# Tuning a minibinder against a Mucilaginibacter DUF4359 protein

The target is a DUF4359 domain-containing protein from the bacterium Mucilaginibacter, and the sequence used may be just one domain of it.

Target sequence: MIRPRHINLYIIFMLMAAMLASCTYKQKFERKGWNEGDGLTFPRRNLMVEDLLATHKLVGLKFNNIVGMLHYPDRFSRDSLSFHYEIIRKMSGIDTLYTKNLVFTMTKDSVITAVKVTERDYKEEKENKK

The starting design was a 91-residue minibinder: GSLRKVLDKVELPDTDEVYRFEPEEEDEEEAEKAYRNFLKRLARALIEKAKPSKEDAERLMRIIARLKAGEDVEEVEEELIEVIERILRSR

Folding the sequences together gives this model.
Amino acid sequence: MIRPRHINLYIIFMLMAAMLASCTYKQKFERKGWNEGDGLTFPRRNLMVEDLLATHKLVGLKFNNIVGMLHYPDRFSRDSLSFHYEIIRKMSGIDTLYTKNLVFTMTKDSVITAVKVTERDYKEEKENKK
Amino acid sequence: GSLRKVLDKVELPDTDEVYRFEPEEEDEEEAEKAYRNFLKRLARALIEKAKPSKEDAERLMRIIARLKAGEDVEEVEEELIEVIERILRSR
């Protein structure tokens, strides 16, 4: 009774191993790797962001310190008191489906007061609005 | 220069964020890379949010491809400005 189940267990183990390898790969933060990509996507940001936040105290730094660590930001808020780095953007054609961003808030004197990761699922937003 | 002037006129609906570029990098190569990336992101935002015609959207997609291919940034910037002006005129 065990012989037929060896094949099924092998297949299940292979699938679980692939899922685990795909889900658990993290990297230590490094400045050069943060900005690797084609300028529209930055594939290593999602691998590094947890390490960045766990190993660096970013609140209290100045804007120019952040630029020295993470390069120039992708976008600014209209009031110029927040800026962000895009971690993930998923598209369907020209439509954005999902974004993940590292968002910094600062004072008018450019002192960082908050850092957070935000996610937005545009598909759920469209469904909720019908 | 005239990119800044045209950007002041562009309104991107459904966003509270703005696209601007201030030179921050001392390394000339890094500064150019940052500017190329800025232009690509601007072109993508225009495609998504500025409601360009099909022709203008195709031009914007080609601008992104030219920037990725390493074409001269000044020439690509010139075409980008022209497309933005077309979008503004069509409003």

The site centered on a target strand running from D74 to S77, flanked by loop residues Y72 and R78. The binder's second strand paired with it through backbone hydrogen bonding. The binder's first helix lay against the target loop at D38 to L40 and reached target E86 and R89. Nothing here was measured: all structures and effects are predictions.

## The first helix and the paired strands

The first candidate combined R44Y with K68N, and predicted affinity fell. Binder R44 had formed a salt bridge with target E86 and a hydrogen bond to the backbone of target L40. Tyrosine rested against target L40 and M91 but made neither bond, while N68 gave up a salt bridge to target D38. Either lost charge pair could have contributed.

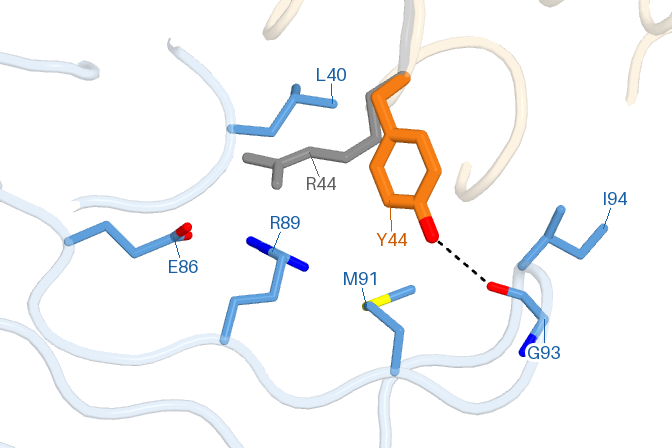
R44Y, with the old side chain gray, the new one orange and target residues, including L40, E86, R89 and M91, blue. Throughout, dashed lines are the polar contacts of just the one model drawn; the discussion ignores those that don't recur across predictions.

E17D with R44E came out far behind the starting design in the prediction. The binder could not be placed reliably, so its new contacts are unknown. Plausibly, glutamate at 44 repelled target E86, and the shorter aspartate at 17 struggled to reach target R75, the salt-bridge partner of E17.

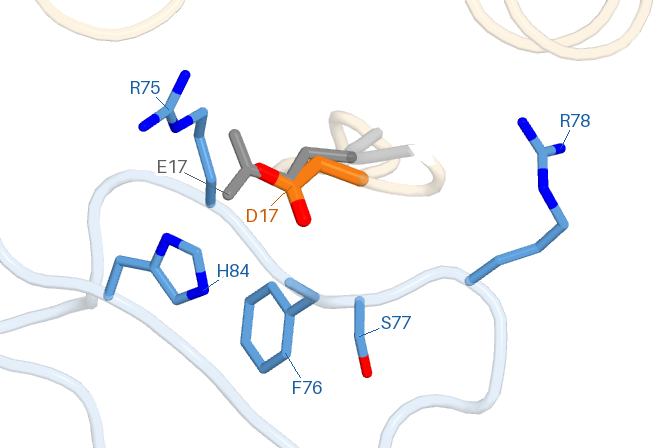
E17D beside target R75, F76 and S77.

Predicted binding was weaker with Y19W and R20W. Binder W19 still leaned on target R75. Position 20, however, lost its contact with target F76 and its hydrogen bond to target S80, and only grazed target Y72, suggesting that the bulky indole fitted poorly there.

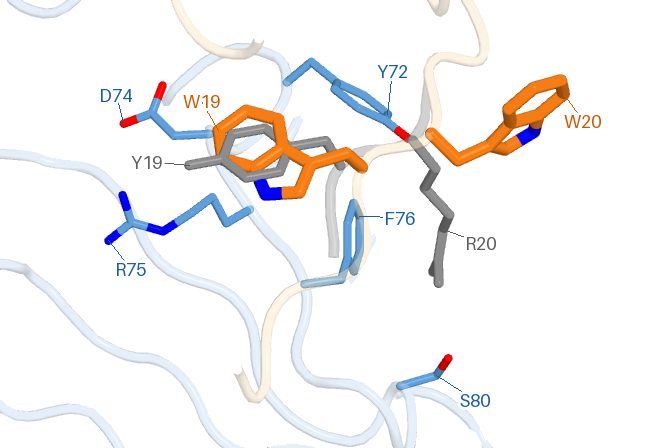
Y19W and R20W with target Y72, R75, F76 and S80.

The pair E17M and E22V was predicted to be tolerated, with no clear gain, and was not kept. Methionine stayed against target R75 without the salt bridge. Valine preserved the backbone hydrogen bond to target Y72 and added packing there. Either the salt bridge was dispensable or the new contacts offset its loss.

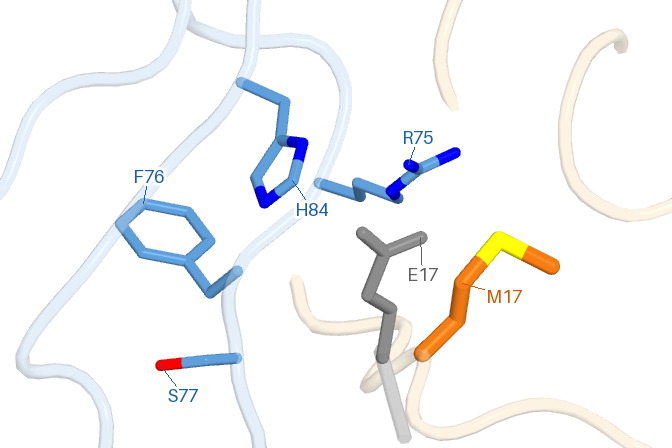
E17M near target R75, F76 and H84.

Y19F together with E48H left predicted affinity about the same, so the starting design remained the best design so far. Binder F19 still met target R75, suggesting that the tyrosine hydroxyl mattered little. H48 traded a salt bridge with target R89 and a hydrogen bond to target T96 for contact with target M91.

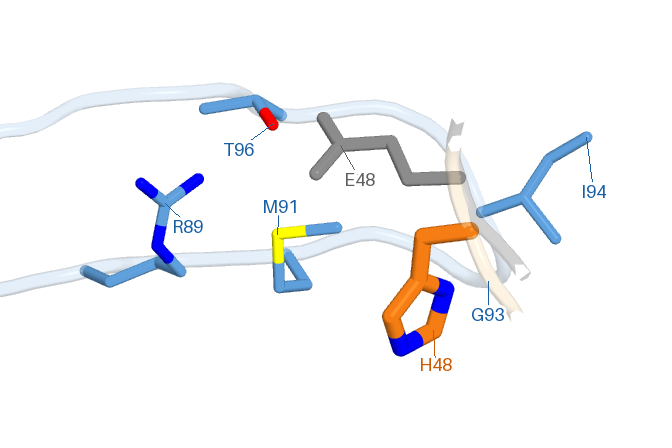
E48H among target R89, M91 and T96.

## Around target Y72, D74 and F76

A candidate carrying R20Y and E28P came out ahead in the prediction and became the best design so far. Binder Y20 lost the hydrogen bond to target S80 but lay against both Y72 and F76 of the target, and binder E11 and L12 picked up bonds to target R78. P28 had no lasting target contact, though proline near the start of a helix can steady it. Neither substitution can be credited alone.

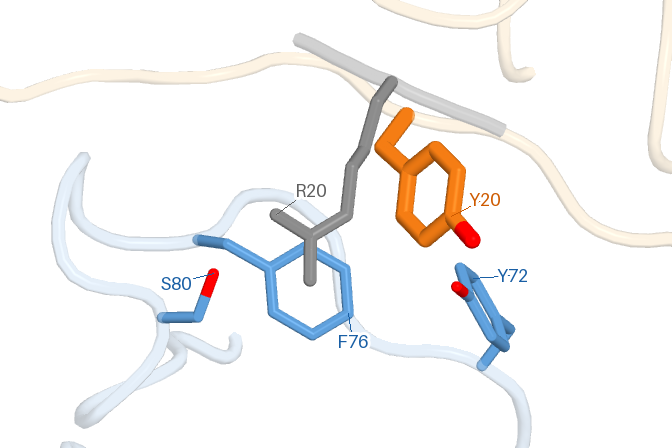
R20Y with target Y72, F76 and S80.

Adding R41H and E48F to that design was predicted to be severely damaging. Histidine still hydrogen-bonded to target D74 and the backbone of target G39, but the salt bridge to D74 was gone. F48 exchanged its polar bonds for nonpolar contact with target M91 and I94. Since an earlier candidate had tolerated losing E48, suspicion falls more on position 41, although phenylalanine may have had its own cost.

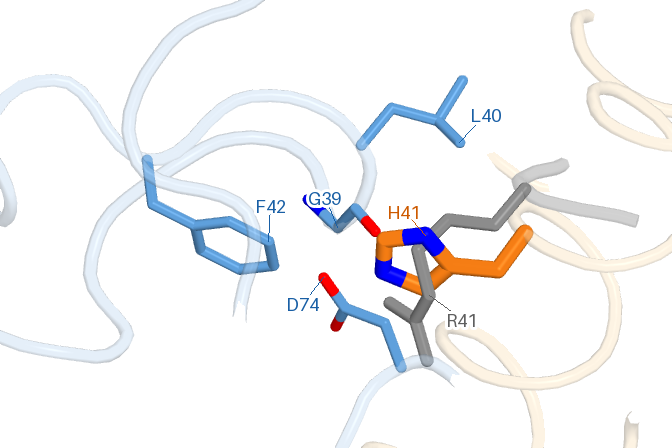
R41H beside target G39, L40, F42 and D74.

With E25Q and R41I, the design was expected to be a weaker binder. Binder E25 had only brushed target R31 and H71, so glutamine had little to lose. Isoleucine at 41 made neither the salt bridge to target D74 nor the hydrogen bond to target G39, which seems the likelier cause.

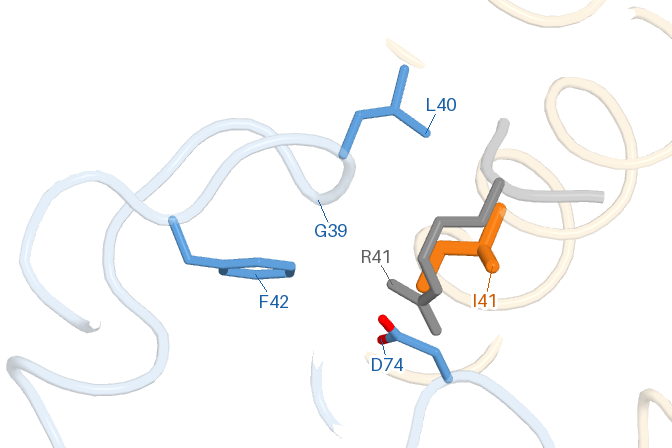
R41I near target G39, L40 and D74.

Next came Y20R and L88R, and predicted affinity rose. The restored arginine kept contact with target Y72 and F76 and added a hydrogen bond to Y72; its flat, charged tip can both lie on aromatic rings and donate hydrogen bonds. R88, in the binder's third helix, had no stable contact with the target, so any contribution was probably indirect. Both substitutions were carried forward, alongside P28, as the best design so far.

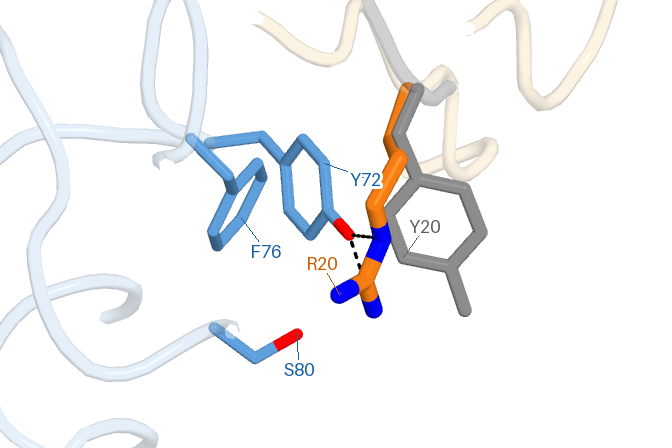
Y20R with target Y72, F76 and S80.

## The target loops at G39 and R78

T15E with N37Y made predicted binding much weaker. Position 15 kept its backbone hydrogen bond to target R78. Tyrosine at 37 spread beyond target G39 to touch G37, D38 and F42, yet binder E11 and D16 lost packing near target R78, and binder R20 lost its hydrogen bond to target Y72. The larger ring may have shifted the binder, gaining local contact at a cost elsewhere.

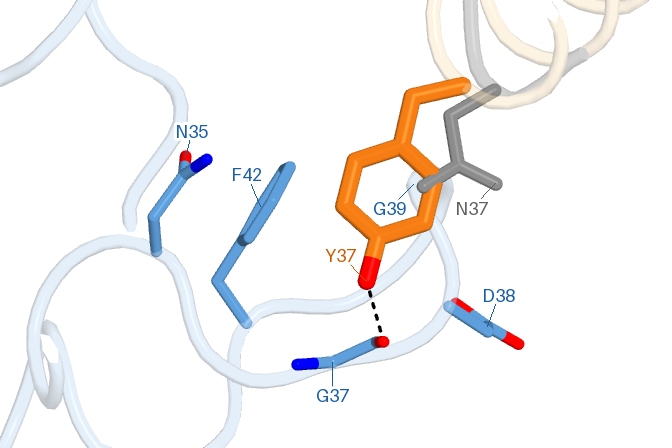
N37Y among target G37, D38, G39 and F42.

R20Y plus R41N fell behind the best design so far in the prediction. Binder Y20 retained the aromatic contacts but not the hydrogen bond to target Y72. N41 reached the backbone of target D74, losing both the salt bridge and its hold on target G39. A neutral hydrogen bond appeared a poor substitute for the charge pair.

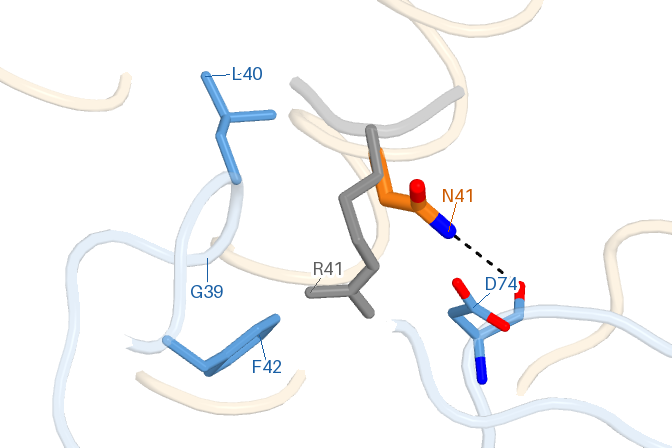
R41N near target G39 and D74.

The substitutions E11Y and V18T were predicted to be damaging. Binder Y11 still touched target R78 but could not pair with its charge. T18 kept its backbone bond and packing with target F76 while losing contact with R78. Both changes thus loosened the grip on the same target arginine, a likely reason for the decline.

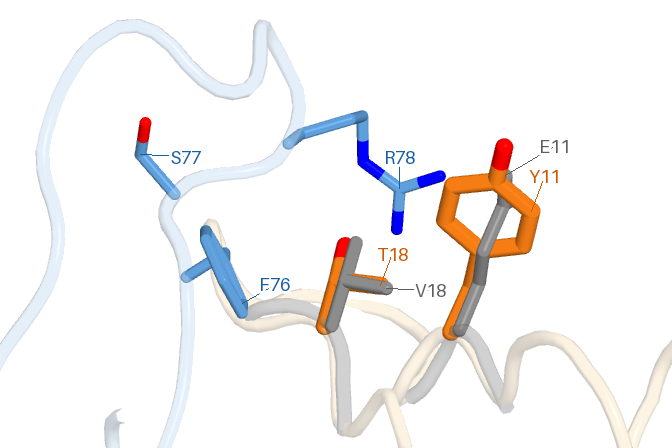
V18T and E11Y beside target F76, S77 and R78.

Predicted affinity fell sharply with R20F and R41V. Phenylalanine at 20 met target F76 but no longer Y72. Valine at 41, short and uncharged, scarcely reached target G39, L40 and D74. Weakening both positions at once may explain the size of the drop.

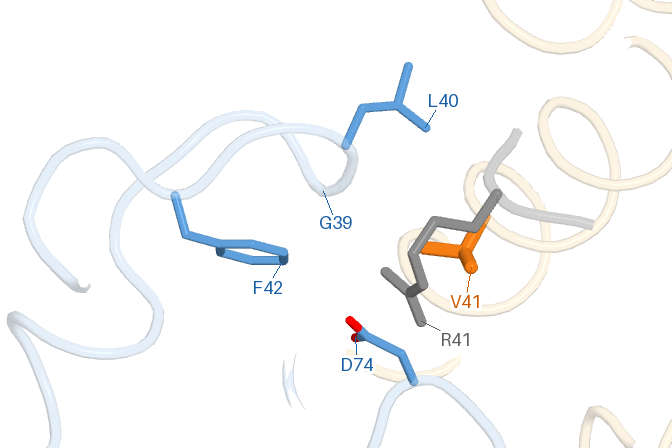
R41V with target G39, L40 and D74.

## The binder's second strand and its surroundings

The candidate with Y19D and F21Y was expected to be a far weaker binder. No dependable bound arrangement emerged, so contacts cannot explain the result. Beforehand, binder Y19 had rested on target R75, whereas F21 only skimmed target Y72. Phenylalanine and tryptophan at 19 had both preserved the R75 contact, so removing the ring is a plausible cause.

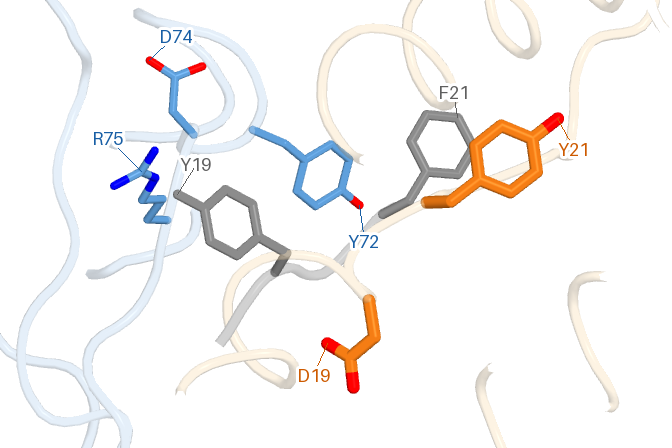
F21Y and Y19D near target Y72, D74 and R75.

V18M and E24K together came out far behind in the prediction. Methionine kept the backbone pairing with target F76 but lost valine's side-chain contacts with target F76 and R78. Binder E24 had formed a salt bridge with target R31 and engaged target H71 and Y72; lysine lay against target V67 instead. Poor fit at 18 and charge reversal at 24 could each have mattered.

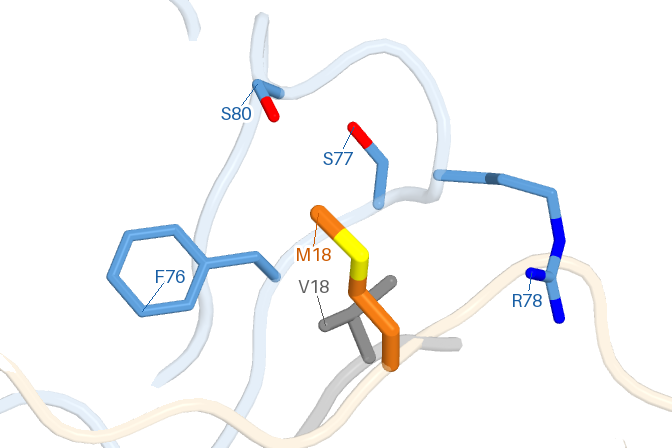
V18M beside target F76, S77 and R78.

When R20Y was paired with E32G, predicted binding was weaker. Position 20 lost its hydrogen bond to target Y72, and binder V18 slipped off the side chain of target F76. Position 32 made no consistent target contact in either form, but glycine tends to destabilize helices, so the tyrosine cannot be singled out.

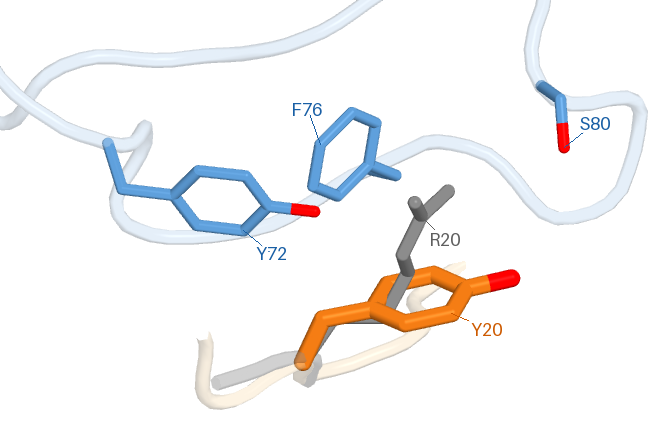
R20Y alongside target Y72, F76 and S80.

D16Q with R20V lowered predicted affinity. Binder Q16 kept the backbone-to-backbone bond with target R78 but lost aspartate's additional hydrogen bond there and its contact with target S77. V20 still touched target Y72 and F76, without hydrogen bonding. These lost polar links may account for the result.

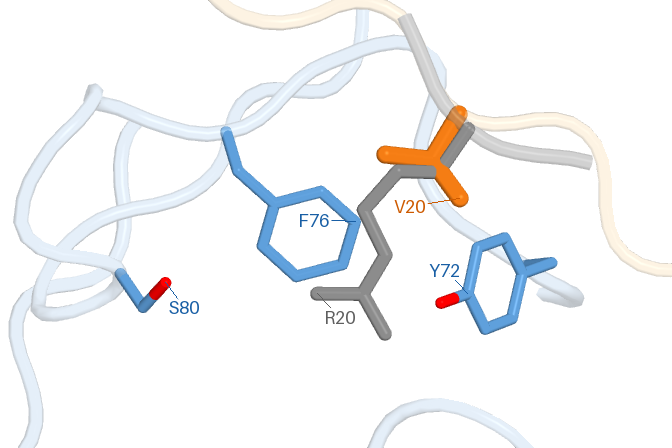
R20V with target Y72 and F76.

Combining D16P and R44H was predicted to be strongly damaging. Proline retained only the backbone pairing with target R78. Histidine sat against target L40, R89 and M91, but lacked the salt bridge to target E86 and the hydrogen bond to the L40 backbone. As with tyrosine at 44, packing seemed not to replace arginine's bonds, though the proline may share the blame.

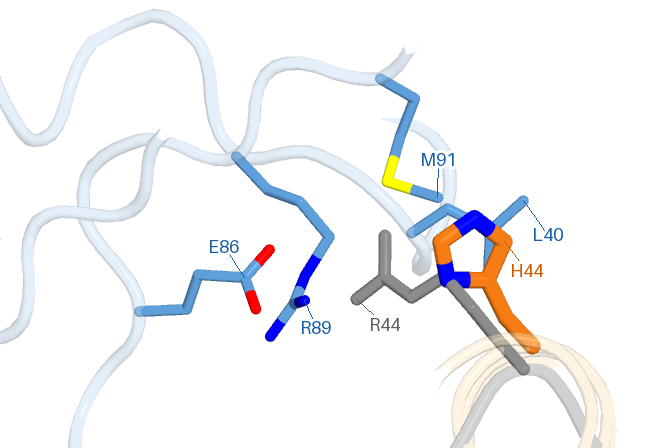
R44H among target L40, E86, R89 and M91.

## The interface as a whole

The best design overall was the one produced by Y20R and L88R: GSLRKVLDKVELPDTDEVYRFEPEEEDPEEAEKAYRNFLKRLARALIEKAKPSKEDAERLMRIIARLKAGEDVEEVEEELIEVIERIRRSR

It was expected to be a far stronger binder than the starting design. Because position 20 had returned to arginine, it differed only by E28P and L88R. Neither residue made steady contact with the target, so direct contacts do not explain the gain; an effect on the binder's fold or seating is possible.

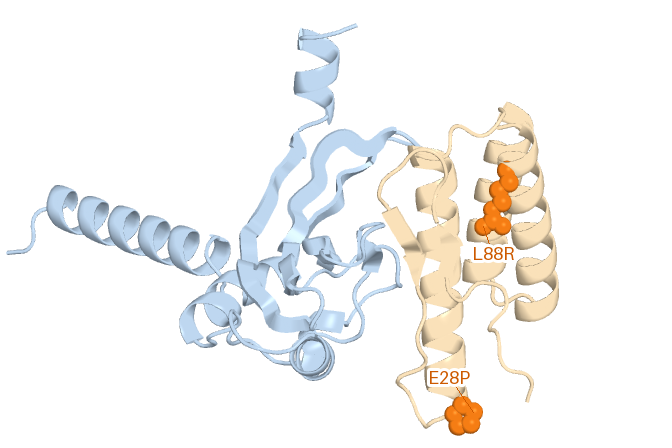
The final complex, with the target pale blue, the binder pale orange and the side chains of E28P and L88R as orange spheres.

The predictions favor a binder that pairs a strand with the target's strand at F76 and complements the charges around it. Along that binder strand, they favor a compact, nonpolar valine at 18, an aromatic ring at 19 against target R75, and a side chain at 20 that meets target Y72 and F76. Tyrosine served there in one improved design, while arginine also supplied a hydrogen bond. Nearby, acidic binder residues suit the site: E11 and D16 at target R78, and E24 at target R31.

On the first helix, the predictions favor long, positive arginines at 41 and 44, which reach target D74 and E86 while bonding to the backbone of target G39 and L40. Every candidate that replaced either fell behind, although each also carried another substitution. Binder positions 17, 22 and 48 accepted some changes. The predictions argue against reversing charges at salt bridges, placing tryptophan at 20 or tyrosine at 37, and trading the bonds of R41 or R44 for packing alone.